Mutating an antibody against a Corynebacterium SMI1-KNR4 protein

The starting design is an antibody Fv whose VH and VL loops meet around a strand and loop of its target, an SMI1-KNR4 cell-wall protein from Corynebacterium. All structures and outcomes here are computed; no affinity is measured.

Target: MINYEDFVGFDGSDFELGGLSPELLAEGFAFAPDWLPQDFKDFFLDYYSWTVNGTEILPPAPAVVWDNAQMHLFDNFREWYPDREDFYPIAKLNGASYLVFHRKSDGQVECGYYDFTDEAWYGGGPYESFEKWAYALLENKRD

Starting design: VH: EVQLQESGAELMKPGASVKISCKATGYTFTKYYMEWIKQRPGHSLEWIGEIDAGKGYAYYNEKVKGKVTFTADASSNTAYMQLSSLTSEDSAVYYCARKYGALDYWGQGTTLTVSS VL: DIELTQSPATLSVTPGDSVSLSCRASQSVVDSLHWYQQKSHESPRLLIKYASSSASGIPSRFSGSGSGTDFTLSINSVETEDFGVYFCQQSLGSTVTFGGGTKLDIK

The two are predicted to dock like this:
């Protein structure tokens, strides 16, 4: 339940209002792990994308829908980290750093910034959901 | 010990292209990103971008798209940065640096001078 | 892009003084803030990573603190070898940015 109006005045945030049809969303997510959280899938019913802190959060849409960087990111991530199927890269930051979902052994899914060279969370995470991560950006802002 | 050795200083004319090299020793080159940093005289450091030294995938600062091309040669442990269509604004020292969270090792810098 | 503002631009000190250098981010970088020293005619050297963790081989007189938007590099009892320019750098965003630098002069 991320509301773009809560992020008005956050300079690093730009929502693209609108959304995918349920059919296109299902088509795109068929290429992604089936364990991705429902709140993340539902986000793209209301928003085509979200650019935040210089990173673009996109659905795993197939190329036939539009040409977007998420498909290239996911393919590169799978090539670079083939044994890390417990992770999904939401967006690439820099170096080996990504915004990710991580499925824990108990099946719970956490979200946050992760560096694959350090093998560590940073940026205040992990958070228990995509929504919790998003609103943590507002809580960590100073001024 | 980790060492990054850059190619020597370059004096170039406007409109030309130049290729700067960064040879890595003392660590597994293909396991780390190589970062490229620009510093004009009397200015701060500017991040140009990075390359995955193992797979060769490059990521660029939006401000330098179309100006810069990164490559890497795993057989020689060498990363390259090519600058095209040189202008006086490209005159700077260019550093390569290894990314391990932060930028923990830096090359000695390559001075590029572009003059007409 | 996340802007980093360093202050003061120049700081003149006597060896033995303790100093603090400020870095302020235009938006929260949480703990993804690093500090570098650049001496005249040299490459930058990593001092502090993730706001407060010393890099390998860095003298204990260097320490970092802060989180979010306000960060401090502290030098306890400045030595003559410490003069140079100090840069902060953030790595939270997809575009890496550096501060403008603080020049530490020994006087």
């Amino acid at each position: 339940m991320i509301n773009y109006e809560d992020f008005v005045g956050f300079d690093g945030s730009d929502f693209e209002l609108g959304g995918l049809s349920p059919e296109l969303l299902a088509e795109g997510f068929a290429f992604a792990p089936d364990w991705l959280p429902q709140d993340f899938k539902d986000f793209f019913l209301d928003y085509y994308s979200w650019t935040v802190n210089g990173t673009e959060i996109l659905p795993p849409a197939p190329a036939v829908v539009w040409d977007n960087a998420q498909m290239h990111l996911f393919d590169n991530f799978r090539e670079w980290y083939p044994d890390r199927e417990d992770f999904y890269p939401i967006a690439k930051l820099n170096g080996a750093s990504y915004l990710v979902f991580h499925r824990k052994s108990d099946g719970q899914v956490e979200c946050g910034y992760y560096d694959f060279t350090d093998e560590a969370w940073y940026g205040g995470g992990p958070y228990e959901s995509f929504e919790k991560w998003a609103y943590a950006l507002l809580e960590n802002k100073r001024d | 010990e980790v060492q990054l050795q850059e190619s020597g200083a370059e004096l170039m004319k406007p409109g030309a292209s130049v290729k700067i090299s960064c040879k890595a020793t003392g660590y597994t080159f293909t396991k780390y990103y190589m970062e490229w940093i620009k510093q004009r005289p009397g200015h701060s450091l500017e991040w140009i971008g990075e390359i995955d030294a193992g797979k060769g995938y490059a990521y660029y600062n939006e401000k330098v798209k179309g100006k810069v091309t990164f490559t890497a040669d795993a057989s020689s442990n060498t990363a390259y940065m090519q600058l095209s269509s040189l202008t006086s604004e490209d005159s700077a020292v260019y550093y390569c640096a290894r990314k391990y969270g932060a930028l923990d090792y830096w090359g000695q810098g390559t001075t590029l001078t572009v003059s007409s | 892009d996340i802007e980093l503002t360093q202050s003061p631009a120049t700081l003149s000190v006597t060896p033995g003084d303790s100093v603090s250098l400020s870095c302020r981010a235009s938006q929260s970088v949480v703990d993804s803030l690093h500090w570098y020293q650049q001496k005249s005619h040299e490459s930058p050297r990593l001092l502090i990573k993730y706001a407060s963790s010393s890099a390998s081989g860095i003298p204990s007189r260097f320490s970092g603190s802060g989180s979010g938007t306000d960060f401090t590099l502290s030098i306890n009892s400045v030595e003559t070898e410490d003069f140079g320019v100090y840069f902060c750098q953030q790595s939270l965003g997809s575009t890496v940015t550096f501060g403008g630098g603080t020049k530490l002069d020994i006087k």

Numbering is sequential along each chain, and residues without a VH or VL label belong to the target. VH Glu50 forms a salt bridge with Lys92, while VH Lys99 and the VL backbone hydrogen-bond to Asn94. Other VH residues touch the helix bearing Trp80 and the loop bearing Thr117, and VL lies against Tyr113 and Tyr122. Each mutant is compared with the baseline, the best design so far.

Q: What does VH Y57F do?

A: It is predicted to be neutral, so the baseline stands. The ring rests against Asn76 with or without its hydroxyl, which therefore seems dispensable.

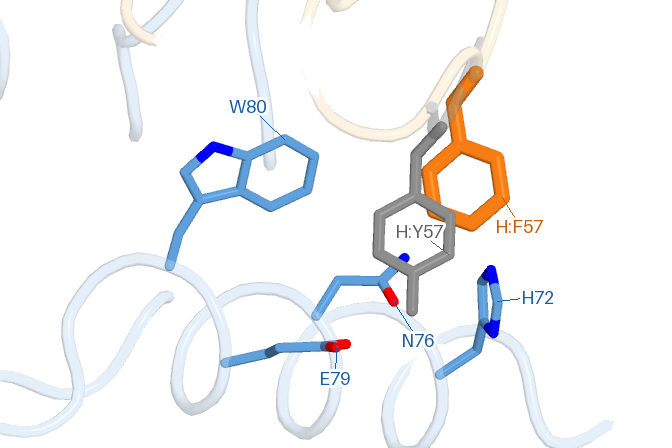
VH Y57F near Asn76, Glu79 and Trp80, with the old side chain gray, the new one orange and target residues blue. Dashes in these pictures mark polar contacts in a single prediction; some don't hold up in repeat predictions, and the text doesn't count them.

Q: What about VH Y57F together with VH Y100V?

A: The pair ranks better and becomes the baseline. VH Val100 touches Thr117 as the tyrosine did, while VH Phe57 now only grazes Asn76. Since Y57F alone is neutral, Y100V probably makes the difference, though the contacts do not show why.

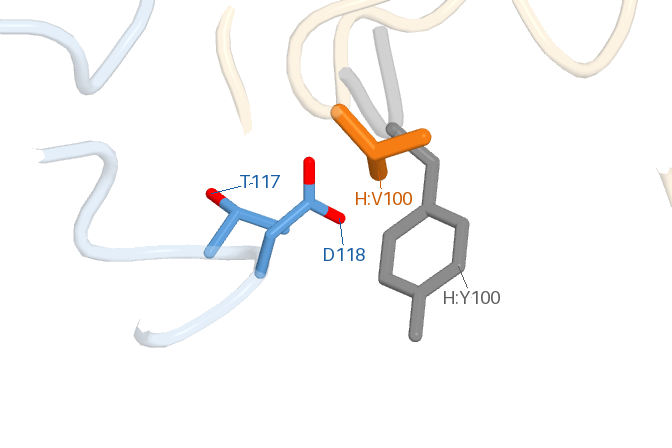
VH Y100V beside Thr117 and Asp118.

Q: How does VL S32F fare?

A: It brings a predicted gain and is kept. The serine touches only Tyr122, whereas phenylalanine also reaches Leu93 and Tyr113. Covering this hydrophobic, aromatic patch plausibly outweighs the loss of a salt bridge between VH Lys55 and Glu79.

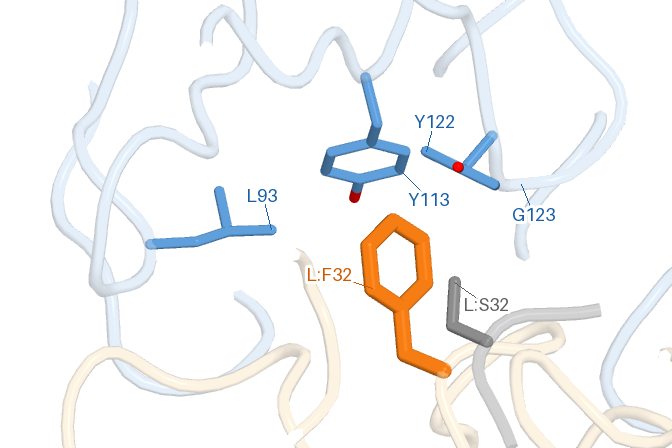
VL S32F among Leu93, Tyr113 and Tyr122.

Q: What happens with VH Y59R and VH G101N?

A: The result is a large predicted loss, and both are dropped. VH Asn101 hydrogen-bonds to the Asn94 backbone and touches Ser97, where glycine merely brushed Asp115. However, VH Arg59 gives up the tyrosine's contact with Lys92, and the salt bridge from VH Glu50 to Lys92 disappears. A positive charge near that lysine may be unwelcome, but either mutation could be responsible.

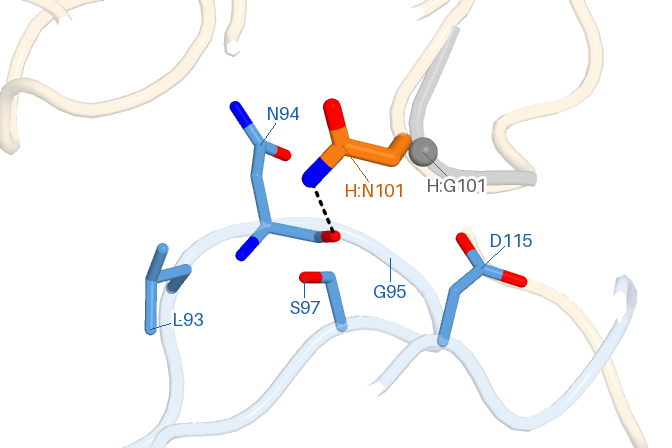
VH G101N near Asn94, Ser97 and Asp115, with the old binder laid onto the new pose.

Q: How do VH Y33W and VL G93S compare with the baseline?

A: Their predicted effect is positive, and both carry forward. The larger ring of VH Trp33 keeps the contacts with Trp80, Gly95 and Ala96 and adds Lys92. VL Ser93 retains the glycine's backbone hydrogen bond to Asn94. Broader packing is a plausible explanation, although neither mutation is tested alone.

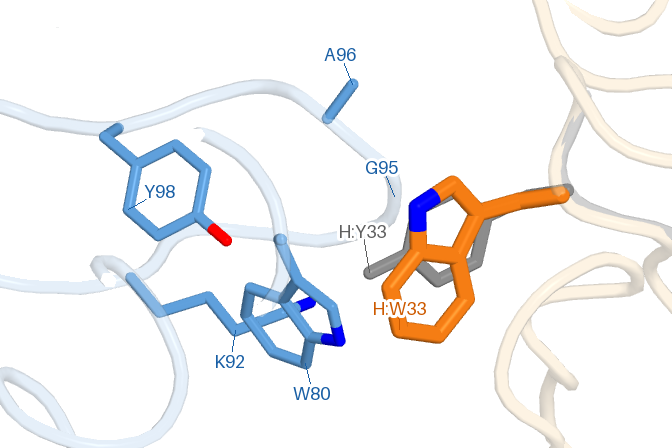
VH Y33W beside Trp80, Lys92, Gly95 and Ala96.

Q: What follows from VH Y32L with VL V30H?

A: This mutant is a far poorer predicted binder and is set aside. VH Leu32 still touches Thr117, and VL His30 extends beyond the valine's Gly123 contact to Tyr113, Leu137 and Asn140. Meanwhile, the backbones of VL Ser91 and VL Ser93 lose their hydrogen bonds to Asn94. That central disturbance may matter more than the added contacts.

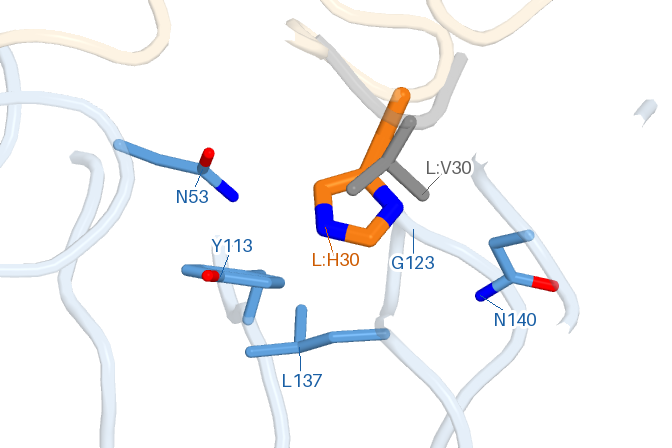
VL V30H near Tyr113, Gly123, Leu137 and Asn140.

Q: What does the charge reversal VH K99D do?

A: It is predicted to be deleterious, so the lysine stays. Lysine hydrogen-bonds to Asn94 and lies against Gly95, while the shorter aspartate hardly reaches either. VH Glu50 picks up a hydrogen bond to Asn94, apparently without making up the difference.

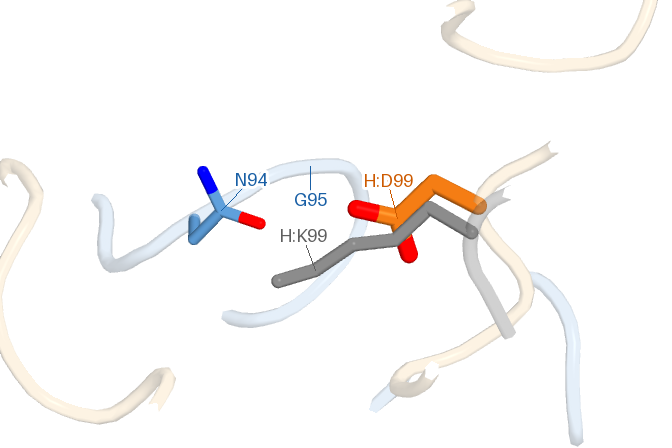
VH K99D beside Asn94 and Gly95.

Q: And if VH K99D is combined with VH D52Q and VH V100H?

A: Together they rank better and form the new baseline. VH Asp99 now hydrogen-bonds to the Ala96 backbone, despite lying near the like-charged Asp115, and VH Glu35 and VH Glu50 bond to Asn94 in place of the lysine. VH His100 keeps the Thr117 contact and adds a hydrogen bond to Asp118, which valine's side chain cannot make. VH Gln52 rests against Trp80, to which the aspartate was hydrogen-bonded. The rearranged polar network may explain the gain; the effect of K99D seems to depend on its neighbors.

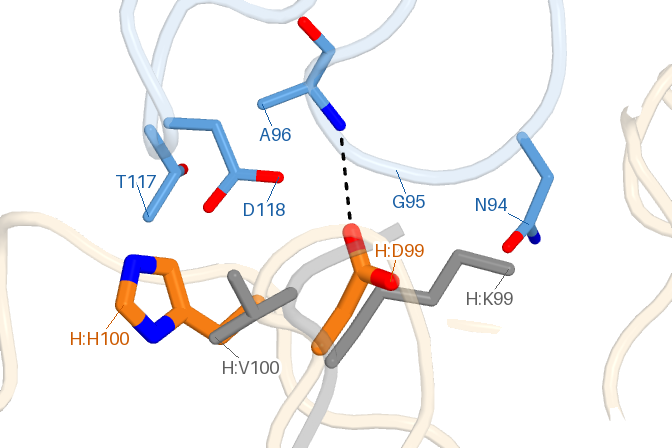
VH K99D and VH V100H near Asn94, Ala96, Thr117 and Asp118.

Q: What is the effect of VH A102G with VL S53Q?

A: The ranking hardly moves, and neither is adopted. VH position 102 makes no lasting target contact with either residue, and VL Gln53 only skims Tyr122, which the serine does not reach. Both appear peripheral.

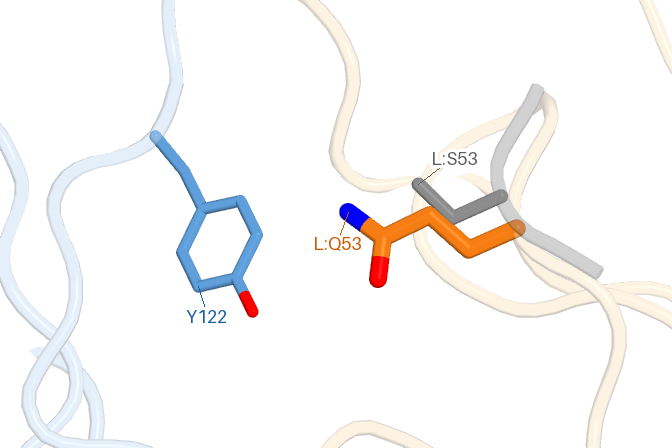
VL S53Q near Tyr122.

Q: How does VH Q52E with VL V30L perform?

A: The pair is predicted to be neutral, leaving the baseline unchanged. VH Glu52 lies against Trp80 as glutamine does, suggesting that charge matters little there. VL Leu30 adds Tyr113, Leu137 and Asn140 to the valine's Gly123 contact, without evident benefit.

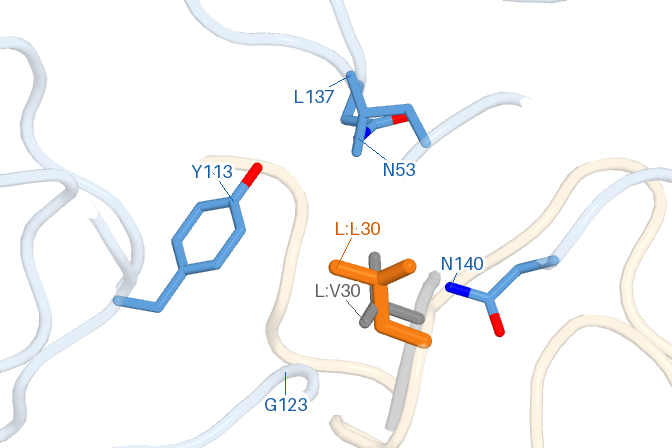
VL V30L beside Tyr113, Gly123, Leu137 and Asn140.

Q: What comes of VH E50T with VL S93T?

A: The predicted effect is strongly negative, and both are discarded. VH Glu50 pairs with Lys92 and hydrogen-bonds to Asn94 and the Gly95 backbone; the short, uncharged threonine keeps only a faint touch on Asn94. VL Thr93 still meets Gly54 but loses the serine's hydrogen bond to its backbone. Removing the glutamate is the likelier cause, though it is not isolated.

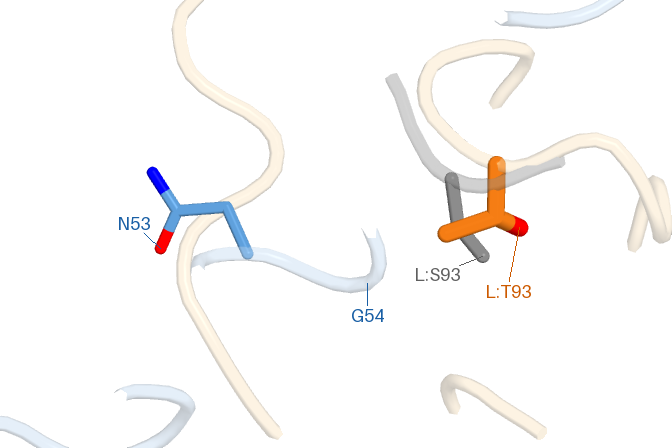
VL S93T beside Asn53 and Gly54.

Q: What does VL V30L do alone?

A: It ranks about level with the baseline and is not kept. Leucine again reaches Tyr113, Leu137 and Asn140, while VH His100 loses its hydrogen bond to Asp118. Histidine at VL position 30 reaches the same residues in a much poorer predicted binder, so extra contact here is no guide to improvement.

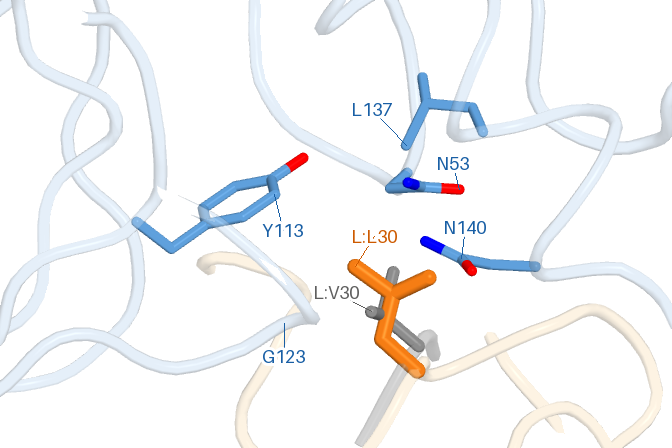
VL V30L alone, near Tyr113, Gly123, Leu137 and Asn140.

Q: What about the charge reversal VH E35R?

A: It ranks far worse, so glutamate remains. Arginine also hydrogen-bonds to Asn94 and presses against it, but VH Glu50 loses its own bond to that residue. The long, positive side chain probably upsets the arrangement around Asn94, even though VL backbone bonds to it return.

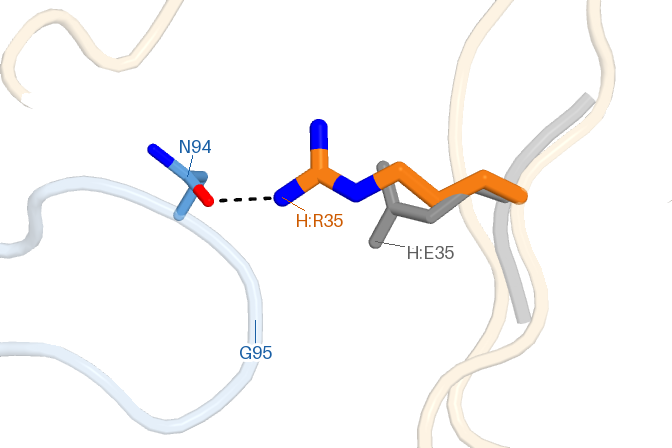
VH E35R beside Asn94 and Gly95.

Q: How do VH E35W, VH Y59R and VL F32I fare together?

A: They give a large predicted loss, and the baseline holds. VH Trp35 touches Asn94 without the glutamate's hydrogen bond. VH Arg59 bonds to Asn94 and the Leu93 backbone, but trades the tyrosine's packing on Trp80 and Lys92 for a like charge near Lys92. VL Ile32 keeps Tyr113 but loses Leu93 and Tyr122. Any of these could contribute.

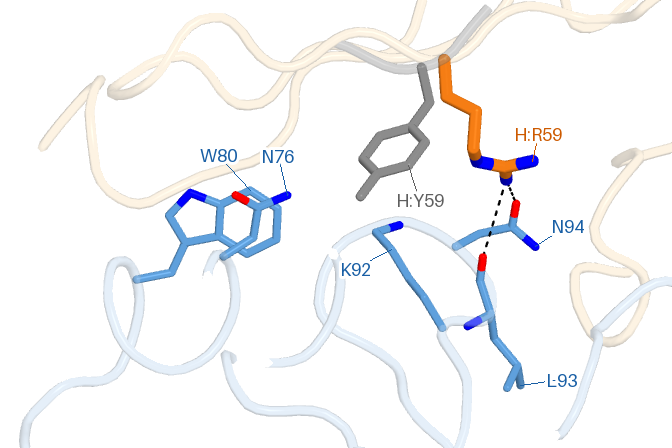
VH Y59R near Trp80, Lys92, Leu93 and Asn94.

The best design is thus the baseline formed when VH D52Q, K99D and V100H arrive together. Relative to the start, it carries VH Y33W, D52Q, Y57F, K99D and Y100H, plus VL S32F and G93S. It ranks far better than the starting design, and its modelled interface is confident.

Final design: VH: EVQLQESGAELMKPGASVKISCKATGYTFTKYWMEWIKQRPGHSLEWIGEIQAGKGFAYYNEKVKGKVTFTADASSNTAYMQLSSLTSEDSAVYYCARDHGALDYWGQGTTLTVSS VL: DIELTQSPATLSVTPGDSVSLSCRASQSVVDFLHWYQQKSHESPRLLIKYASSSASGIPSRFSGSGSGTDFTLSINSVETEDFGVYFCQQSLSSTVTFGGGTKLDIK

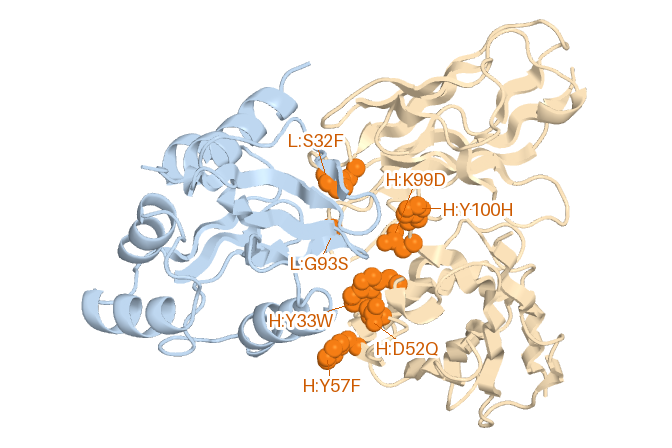
The final complex, with the target pale blue, the binder pale orange and side chains that differ from the start as orange spheres.

The predictions favor a polar center flanked by aromatic rings. At the center, they favor glutamates at VH 35 and VH 50 to engage Asn94, with the latter also holding Lys92 and the Gly95 backbone. On the flanks, they favor phenylalanine at VL 32 over Leu93, Tyr113 and Tyr122, and the best design sets VH Trp33 and VH Tyr59 against Trp80 and Lys92. VH His100 offers Asp118 a hydrogen bond, but aspartate at VH 99 is supported only alongside the mutations at VH 52 and VH 100.

The predictions disfavor mutants with bulky residues at VH 35, arginine at VH 59 or threonine at VH 50, although only VH E35R is tested alone. Extra reach from VL 30 brings no predicted gain, so preserving the network around Lys92 and Asn94 appears to matter more than adding contacts at the edge.